# Fitting a nanobody to a helical surface of a PIN domain protein

A site that mixes greasy and charged side chains poses a particular problem: a binder has to cover the hydrocarbon without stripping water from charges it cannot pair. The target here was a PIN domain-containing protein from the Microgenomates group, possibly just one domain of it. Its mostly helical site set phenylalanines, leucines and a tyrosine among acidic and basic residues.

Target sequence: MKVFLLDSDILMDFFKKKSFAERLLAELYKKGKLATSILSVSELCSGWNKEQTKFFVPLLFDLVDIYFIDKKIAQLAGKFRFEFKKKGINLPVIDTLIASTAIQNKLTLVTRNIKDYPMKELKIYKIPEV

Starting nanobody (VHH): EVQLQASGGGLVQAGGSLRLSCAASGRTSGLKTFAWFRQAPGKEREFVTAILWSSGTTSYTDSVKGRFTISRDNAKNTVYLEMNSLKPEDTAVYYCATAKLAFFPSDDAADLLDYWGQGTQVTVSS

Co-folded model of the target and the binder:
């Protein structure tokens, strides 16, 4: 069974009831399980006031399984940042940790921001054209 | 496995009222969202209303706000749709649906609903 690691941009659009995000999650749900990173939870919460957090956080935790950062994921993310820095590419720390979470757990990343994820080991879901 | 039995439809004159029921049976533990959809002849199925089971929070499509009320009976695993001030354009087969995910359904998110009932016909005459 495939597990889809949803990036915060996709989840935010779903909670804003954007049509493309609703259709995307419905399609992914038919194909496998929905998940996100604990880091994406933090990003989502940074966009919510107290009342919104109280409302949306329970929905989020019911919608997706949460993946955490462990020692192996941290080390893998560090290795990616080191290797890409040698090529003149400064990978964002958060994105690299999310990518490493997906790679370690054999998940498929779902994001609109593909350019921040150049790792060949990472499986990225091709989002259908709007 | 969950079975949904929708009932309470019928023929009513414009301005009238009906109460629909949707009873869930089988493996009902973990159901978190109940919704009503409807499909008029020659039209696509459309979202009408939903309730989140644990909080009781509701949502409604604009065309039914103030006229329709969704409610629940936890003990019976049953949701109700009270329909008041009915209009001919409310004529449709009404389907109940449920999910083990908590979310606010829409036409675009309908495939997140895991289980669907057979529907009950509502006909509103002018």
């Amino acid at each position: 069974m495939k597990v889809f690691l949803l990036d915060s941009d996709i989840l935010m659009d779903f909670f804003k009831k954007k049509s493309f995000a609703e259709r995307l999650l419905a399609e992914l749900y038919k194909k496998g399980k929905l998940a996100t990173s604990i880091l994406s939870v933090s990003e989502l919460c940074s966009g919510w006031n107290k009342e919104q957090t109280k409302f949306f956080v329970p929905l989020l935790f019911d919608l997706v399984d949460i993946y955490f950062i462990d020692k192996k994921i941290a080390q893998l993310a560090g290795k990616f940042r080191f290797e890409f820095k040698k090529k003149g590419i400064n990978l964002p720390v958060i994105d690299t940790l999310i990518a490493s979470t997906a790679i370690q757990n054999k998940l498929t990343l779902v994001t609109r921001n593909i350019k921040d994820y150049p790792m060949k080991e990472l499986k990225i879901y091709k989002i259908p054209e709007v | 496995e969950v079975q949904l039995q929708a009932s309470g439809g019928g023929l009513v004159q414009a301005g009238g009222s009906l109460r629909l029921s949707c009873a869930a049976s089988g493996r009902t533990s973990g159901l978190k969202t109940f919704a009503w959809f409807r499909q008029a002849p020659g039209k696509e199925r459309e979202f009408v209303t939903a309730i989140l089971w644990s909080s009781g929070t509701t949502s409604y499509t604009d065309s039914v706000k103030g006229r329709f009320t969704i409610s629940r009976d936890n003990a019976k695993n049953t949701v109700y749709l009270e329909m008041n001030s009915l209009k001919p354009e409310d004529t449709a087969v009404y389907y109940c649906a449920t999910a083990k995910l908590a979310f606010f359904p829409s036409d675009d998110a309908a495939d997140l609903l895991d289980y669907w009932g057979q529907g009950t016909q509502v006909t509103v005459s002018s």

Residues are numbered sequentially along each chain, not by an antibody scheme. All structures were modelled and all binding outcomes predicted from them, with nothing measured.

At the start, the binder relied mostly on CDR3. Its Leu101, Phe104 and Leu112 covered nonpolar side chains, while its Asp108 and Asp111 paired with target Arg23 and Lys30. From CDR1, Lys32 formed a salt bridge with target Asp62. Each step was compared with the baseline, meaning the best design up to that point.

## Step 1: F103Y

The CDR3 swap F103Y was predicted to weaken binding. The binder's Phe103 had only grazed target Phe14, and with tyrosine there the complex could not be modelled reliably. An added hydroxyl can be costly if buried without a partner, but there was no trustworthy structure to test that idea. The starting design stayed as the baseline.

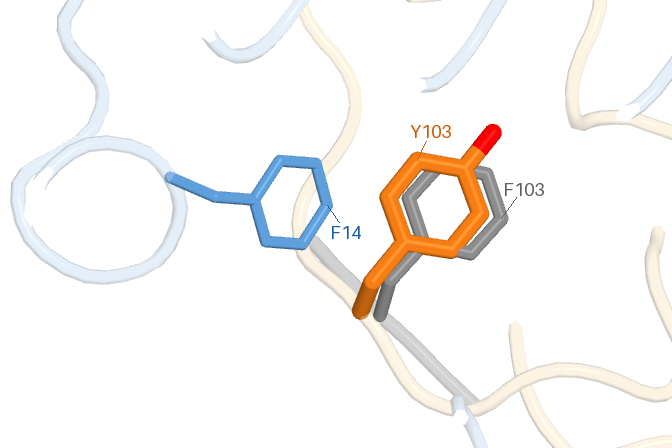
F103Y beside target Phe14, with the old side chain in gray, the new one in orange and the target's residues in blue. In every panel, a dashed line is a polar contact in that particular model; the text counts only contacts that most of the models share.

## Step 2: K32S

With K32S in CDR1, predicted affinity was essentially unchanged. Serine gave up the lysine's salt bridge to target Asp62 and made no lasting contact. The binder shifted, gaining packing against target Leu25, Tyr29 and Leu59 while losing hydrogen bonds to Ser19 and Glu22 and one contact of its Phe104. The salt bridge therefore seemed dispensable, or was offset by the rearrangement. The baseline kept Lys32.

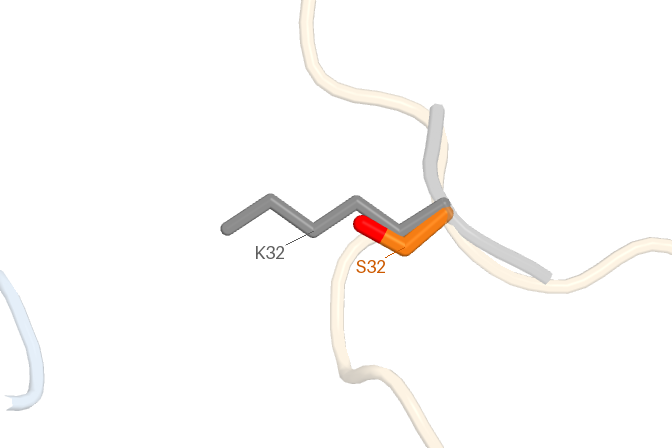
K32S, with the old binder laid onto the new pose and no target residue close enough to draw.

## Step 3: L112V

Predicted affinity fell sharply with L112V in CDR3. The leucine had rested against target Phe14, Ala26 and Tyr29, whereas the valine variant had no dependable binding pose. Valine is shorter and branches next to the backbone, so it probably could not fill the same nonpolar space. Leu112 was retained.

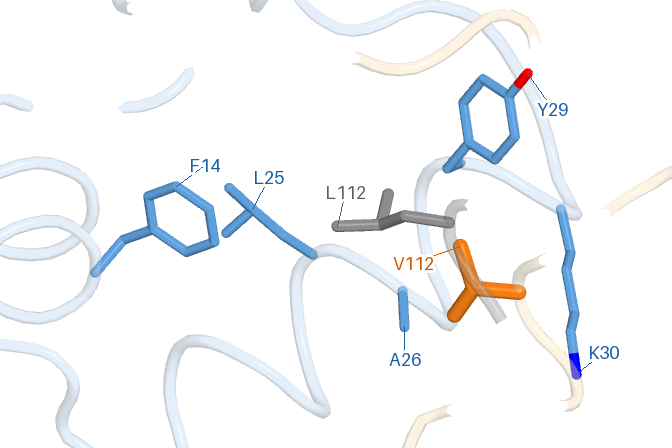
L112V with target Phe14, Leu25, Ala26, Tyr29 and Lys30.

## Step 4: F104A

The F104A variant was predicted to bind far more weakly. In CDR3, Phe104 had laid its ring against target Phe55 and Leu59 and made a backbone hydrogen bond to Lys17. With alanine, no convincing complex emerged. Alanine can still form backbone hydrogen bonds, so the missing ring was the likelier cause. The swap was dropped.

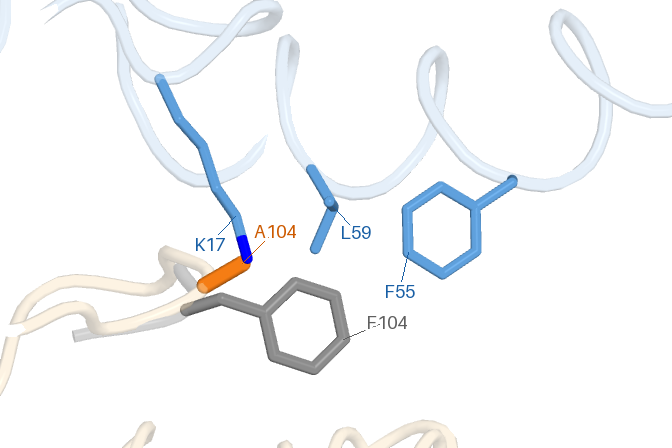
F104A with target Lys17, Phe55 and Leu59.

## Step 5: K100Y and A102P

Together, the CDR3 swaps K100Y and A102P were predicted to strengthen binding greatly. Lys100 had had no persistent contact, but Tyr100 packed against target Tyr29 and hydrogen-bonded to it through a backbone atom. Ala102 had touched only target Asp62, while Pro102 also reached Tyr29 and Leu63.

The binder moved as well. Its Leu52 met target Leu59, its Phe103 settled against Phe14, and its Leu101 gained Ala26 while leaving Leu63. Its Lys32 let go of Asp62. Broader nonpolar coverage and a loop stiffened by proline could both have helped, although neither swap was tried alone. This design became the baseline.

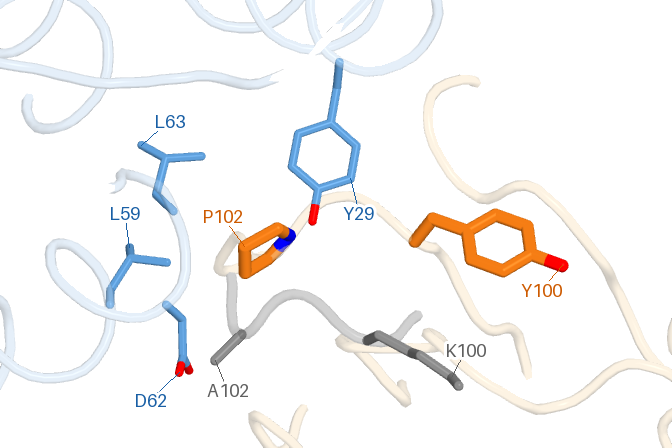
K100Y and A102P with target Tyr29, Leu59, Asp62 and Leu63.

## Step 6: S59T and L112V

Combining S59T in CDR2 with L112V in CDR3 was expected to reduce affinity. Ser59 had touched target Phe55, a contact that threonine did not hold. Binder position 112 now faced target Glu22, and valine packed there as leucine had. Elsewhere, the backbone hydrogen bond from binder Phe104 to target Lys17 disappeared, while gains at target Asp62 and Phe14 evidently fell short. The result echoed step 3 but could not be assigned to valine alone. Neither swap was kept.

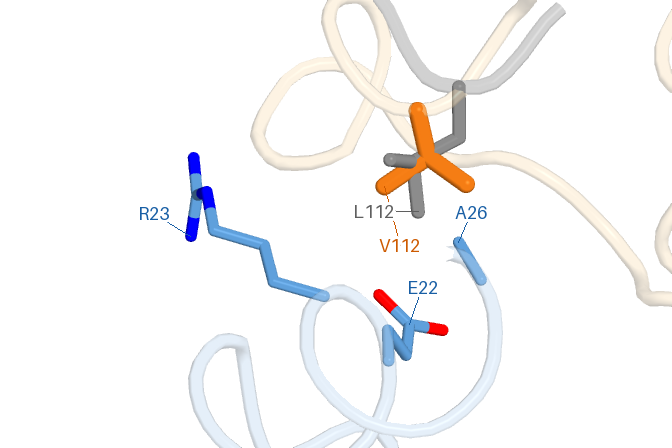
L112V with target Glu22, Arg23 and Ala26.

## Step 7: F34A

F34A in CDR1 lowered predicted affinity. Neither phenylalanine nor alanine made regular contact with the target, so the interface offered no explanation. The ring may have supported the binding loops from within the nanobody. The baseline kept Phe34.

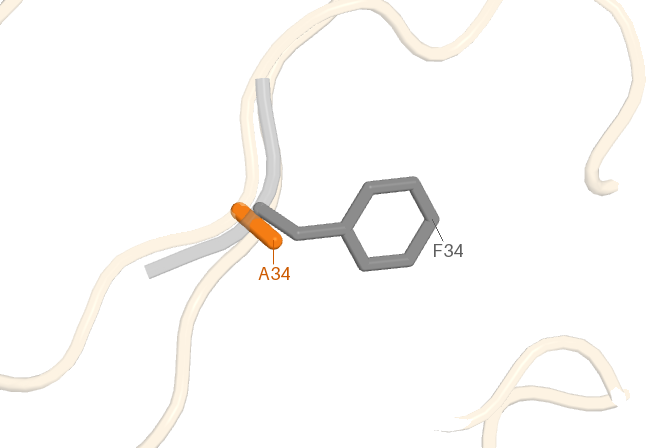
F34A, with no target residue near enough to draw.

## Step 8: T58A

The design carrying T58A in CDR2 was predicted to bind more tightly. Threonine and alanine both merely brushed target Phe55. The new contact arose nearby, where binder Ser54 formed a hydrogen bond with target Asp62. The smaller side chain may have let the loop adjust, an indirect effect that the contacts could only suggest. Ala58 joined the baseline.

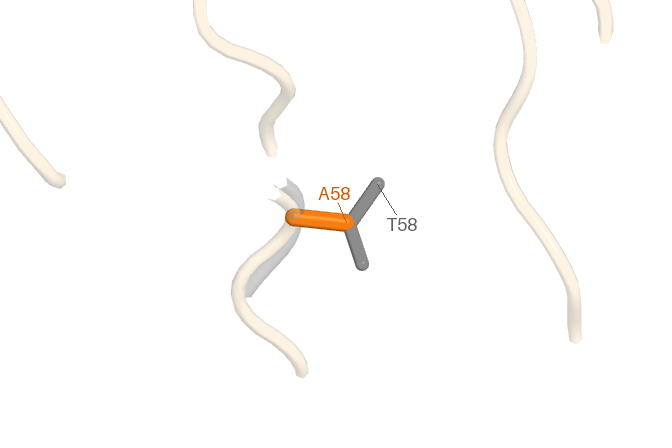
T58A, with no target residue within drawing distance.

## Step 9: S54L

S54L in CDR2 was predicted to weaken binding. The serine's hydrogen bond to target Asp62 gave way to plain packing by leucine. Hydrocarbon can shield a carboxylate from water but cannot replace its hydrogen bonds, which plausibly explained the loss. Ser54 stayed.

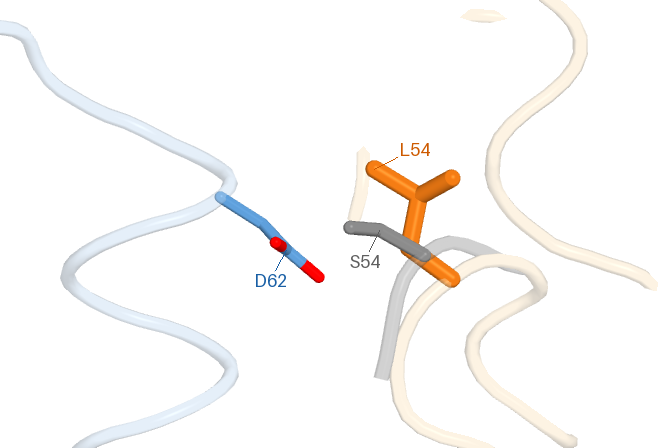
S54L with target Asp62.

## Step 10: S59G

Predicted affinity held about level with S59G in CDR2. Glycine kept only a trace of the serine's contact with target Phe55. Meanwhile, binder Leu101 reached target Phe14, and binder Ser106 gained packing with Lys17 and a backbone hydrogen bond to Glu22. Either the serine contributed little or these gains made up for it. The baseline was unchanged.

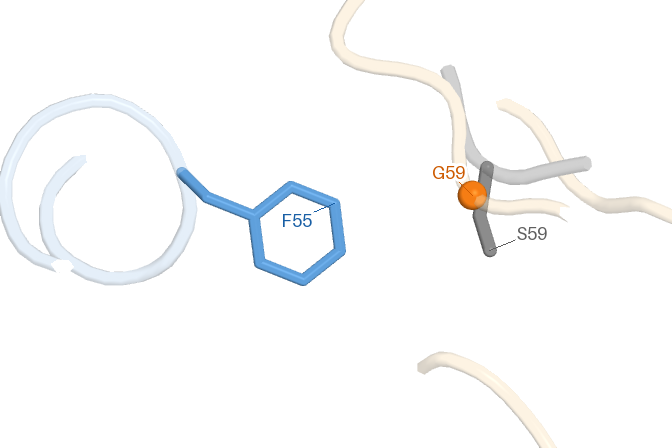
S59G with target Phe55.

## Step 11: K32Y

The CDR1 swap K32Y was expected to reduce affinity substantially. In this baseline, Lys32 hydrogen-bonded to target Tyr29, whereas the new tyrosine only skimmed Tyr29 and Asp62. Serine had been tolerated here in the starting design, so losing the charge was unlikely to be the whole story. A bulky, rigid ring may have fitted poorly, or the lysine may have mattered more in the new pose. Lys32 remained.

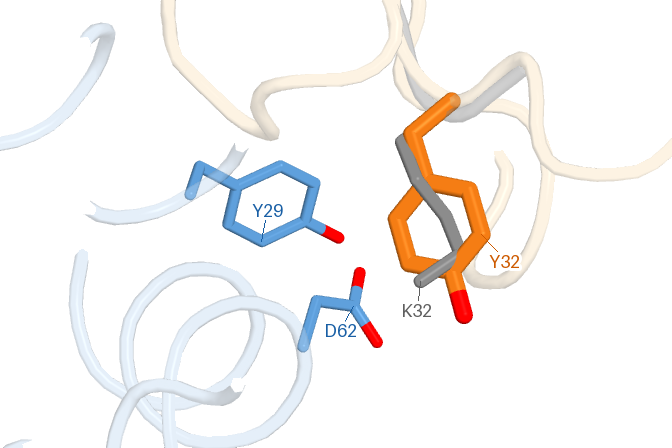
K32Y with target Tyr29 and Asp62.

## Step 12: S54T and L101I

Pairing S54T in CDR2 with L101I in CDR3 left predicted binding much as it was. Threonine preserved the hydrogen bond to target Asp62 and added packing there. Isoleucine kept the leucine's contacts with target Ala26 and Tyr29 and extended to Leu25 and Leu63. Binder Lys32 also regained its salt bridge to Asp62, and binder Pro102 touched target Leu59. These extra contacts did not add up to a predicted advantage, and neither swap was carried forward.

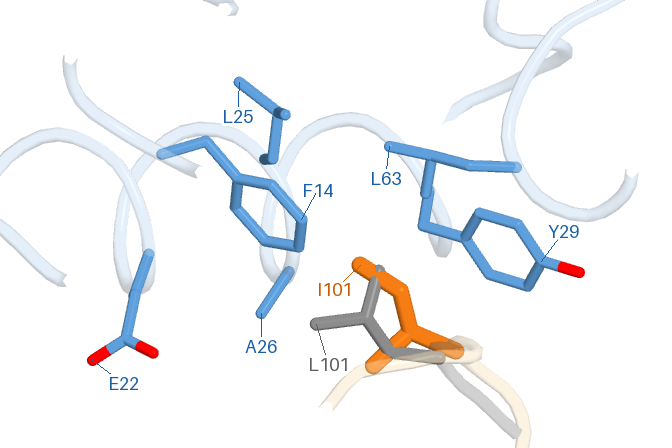
L101I with target Phe14, Glu22, Leu25, Ala26, Tyr29 and Leu63.

## Step 13: D108G and A109L

With D108G and A109L in CDR3, predicted affinity fell steeply. Asp108 had shared a backbone hydrogen bond with target Arg23, which glycine hardly reached. Ala109 had just grazed target Glu22, while leucine pressed against Ser19, Glu22 and Arg23. The pair removed a negative charge near an arginine, probably loosened the loop, and placed hydrocarbon against polar groups. Any of these could have been costly, and both swaps were discarded.

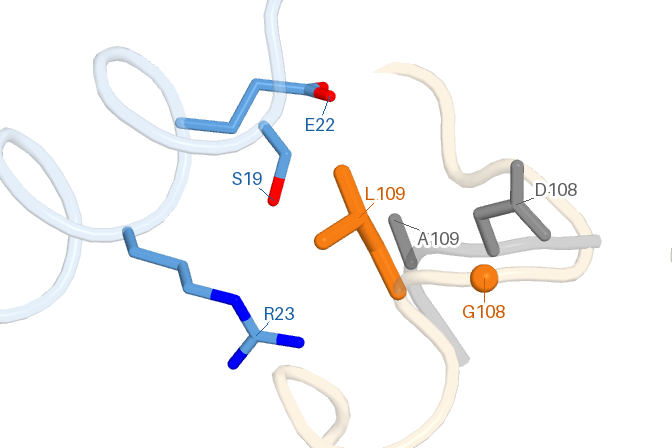
D108G and A109L with target Ser19, Glu22 and Arg23.

## Step 14: F103Y

On this baseline, F103Y made no appreciable difference to predicted binding. Both rings packed against target Phe14. The same CDR3 swap had been unfavorable in step 1, so the pose adopted since then may have accommodated the hydroxyl better. A swap's effect can depend on the design around it. Phe103 was kept.

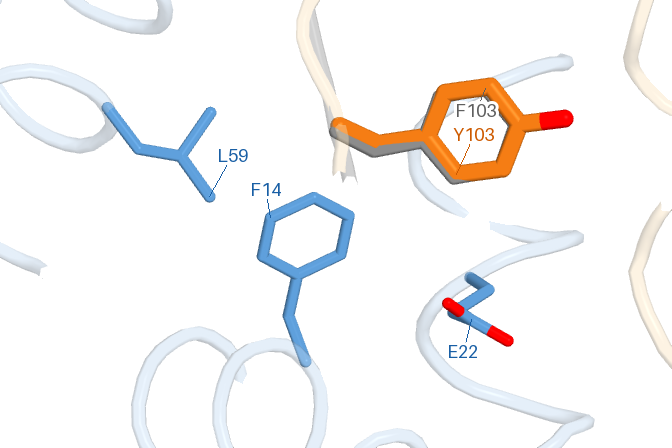
F103Y with target Phe14, Glu22 and Leu59.

## Step 15: L101F

L101F in CDR3 was expected to enhance affinity. Leucine had contacted target Ala26 and Tyr29, and phenylalanine added Phe14, Leu25 and Leu63. Binder Leu112 also picked up target Ala26. The broad ring appeared to fill the nonpolar patch between the helices more completely. It notably reached Phe14, which the isoleucine of step 12 had not. This variant became the baseline.

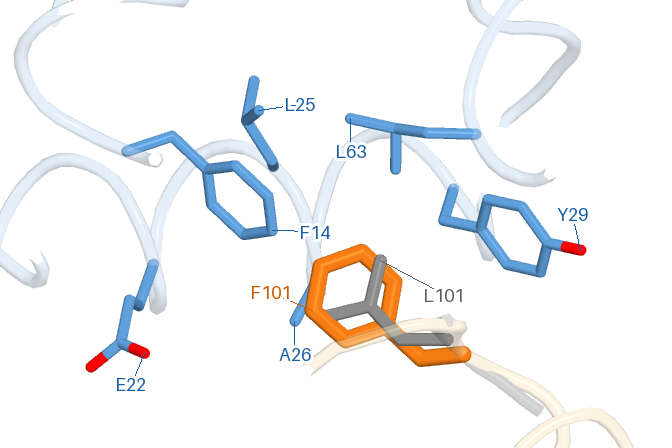
L101F with target Phe14, Glu22, Leu25, Ala26, Tyr29 and Leu63.

## Step 16: S54F and S55D

The variant with S54F and S55D in CDR2 was predicted to bind more weakly. Phe54 spread over target Pro58, Leu59 and Asp62 but lacked the serine's hydrogen bond, and Asp55 kept little of Ser55's packing against Pro58. Binder Pro102 lost target Asp62, although binder Lys32 paired with it and binder Leu112 reached target Arg23. As in step 9, losing the hydroxyl may have hurt, but so might placing another acid in the neighborhood of Asp62. The baseline stood.

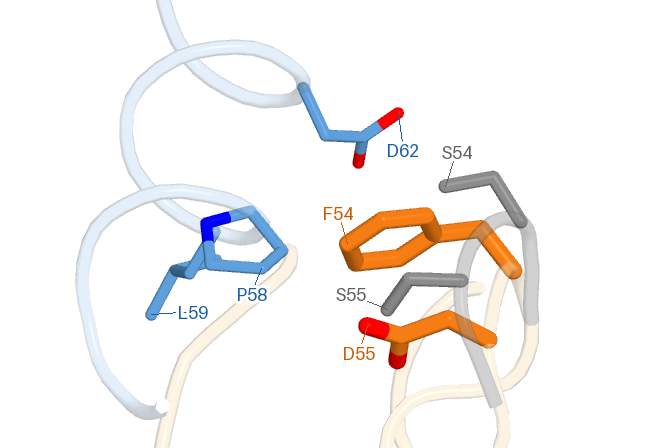
S54F and S55D with target Pro58, Leu59 and Asp62.

## What the predictions favor at this site

The best design overall came from step 15 and carried T58A, K100Y, L101F and A102P. It was predicted to bind far more tightly than the start, with a confidently modelled interface.

Final nanobody: EVQLQASGGGLVQAGGSLRLSCAASGRTSGLKTFAWFRQAPGKEREFVTAILWSSGTASYTDSVKGRFTISRDNAKNTVYLEMNSLKPEDTAVYYCATAYFPFFPSDDAADLLDYWGQGTQVTVSS

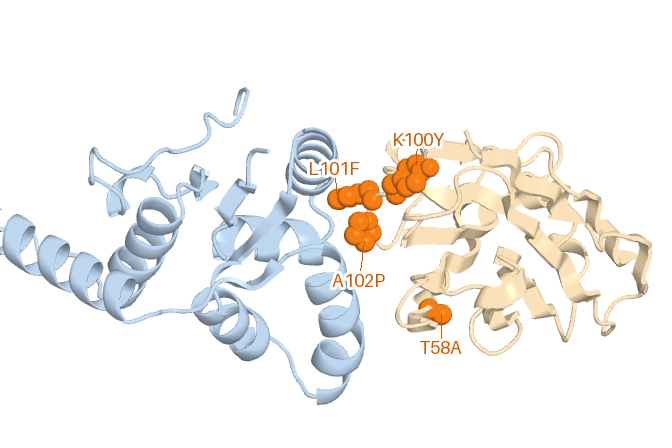
The whole final complex, with the target in pale blue, the binder in pale orange and the side chains that differ from the start as orange spheres.

The predictions favored a nonpolar CDR3 at the center of the interface. Binder position 101 suited a broad aromatic ring spanning target Phe14, Leu25, Ala26, Tyr29 and Leu63. Position 104 needed its ring against target Phe55 and Leu59, while position 103 accepted either phenylalanine or tyrosine against Phe14 in the later pose. Tyr100 and Pro102 were favored as a pair beside target Tyr29, and leucine was preferred to valine at binder position 112.

Around that center, the models favored polar partners: a small hydroxyl side chain at binder position 54 for target Asp62, Lys32 for target Tyr29, and Asp108 and Asp111 for target Arg23. Backbone hydrogen bonds linked binder Phe104 and Pro105 to target Lys17. With little or no direct contact, the binder also fared better with Phe34 retained and alanine at 58.

The predictions argued against trimming the binder's Phe34, Phe104 or Leu112, putting tyrosine at its position 32, or trading polar contacts for bulky hydrocarbon beside target Asp62, Glu22 and Arg23.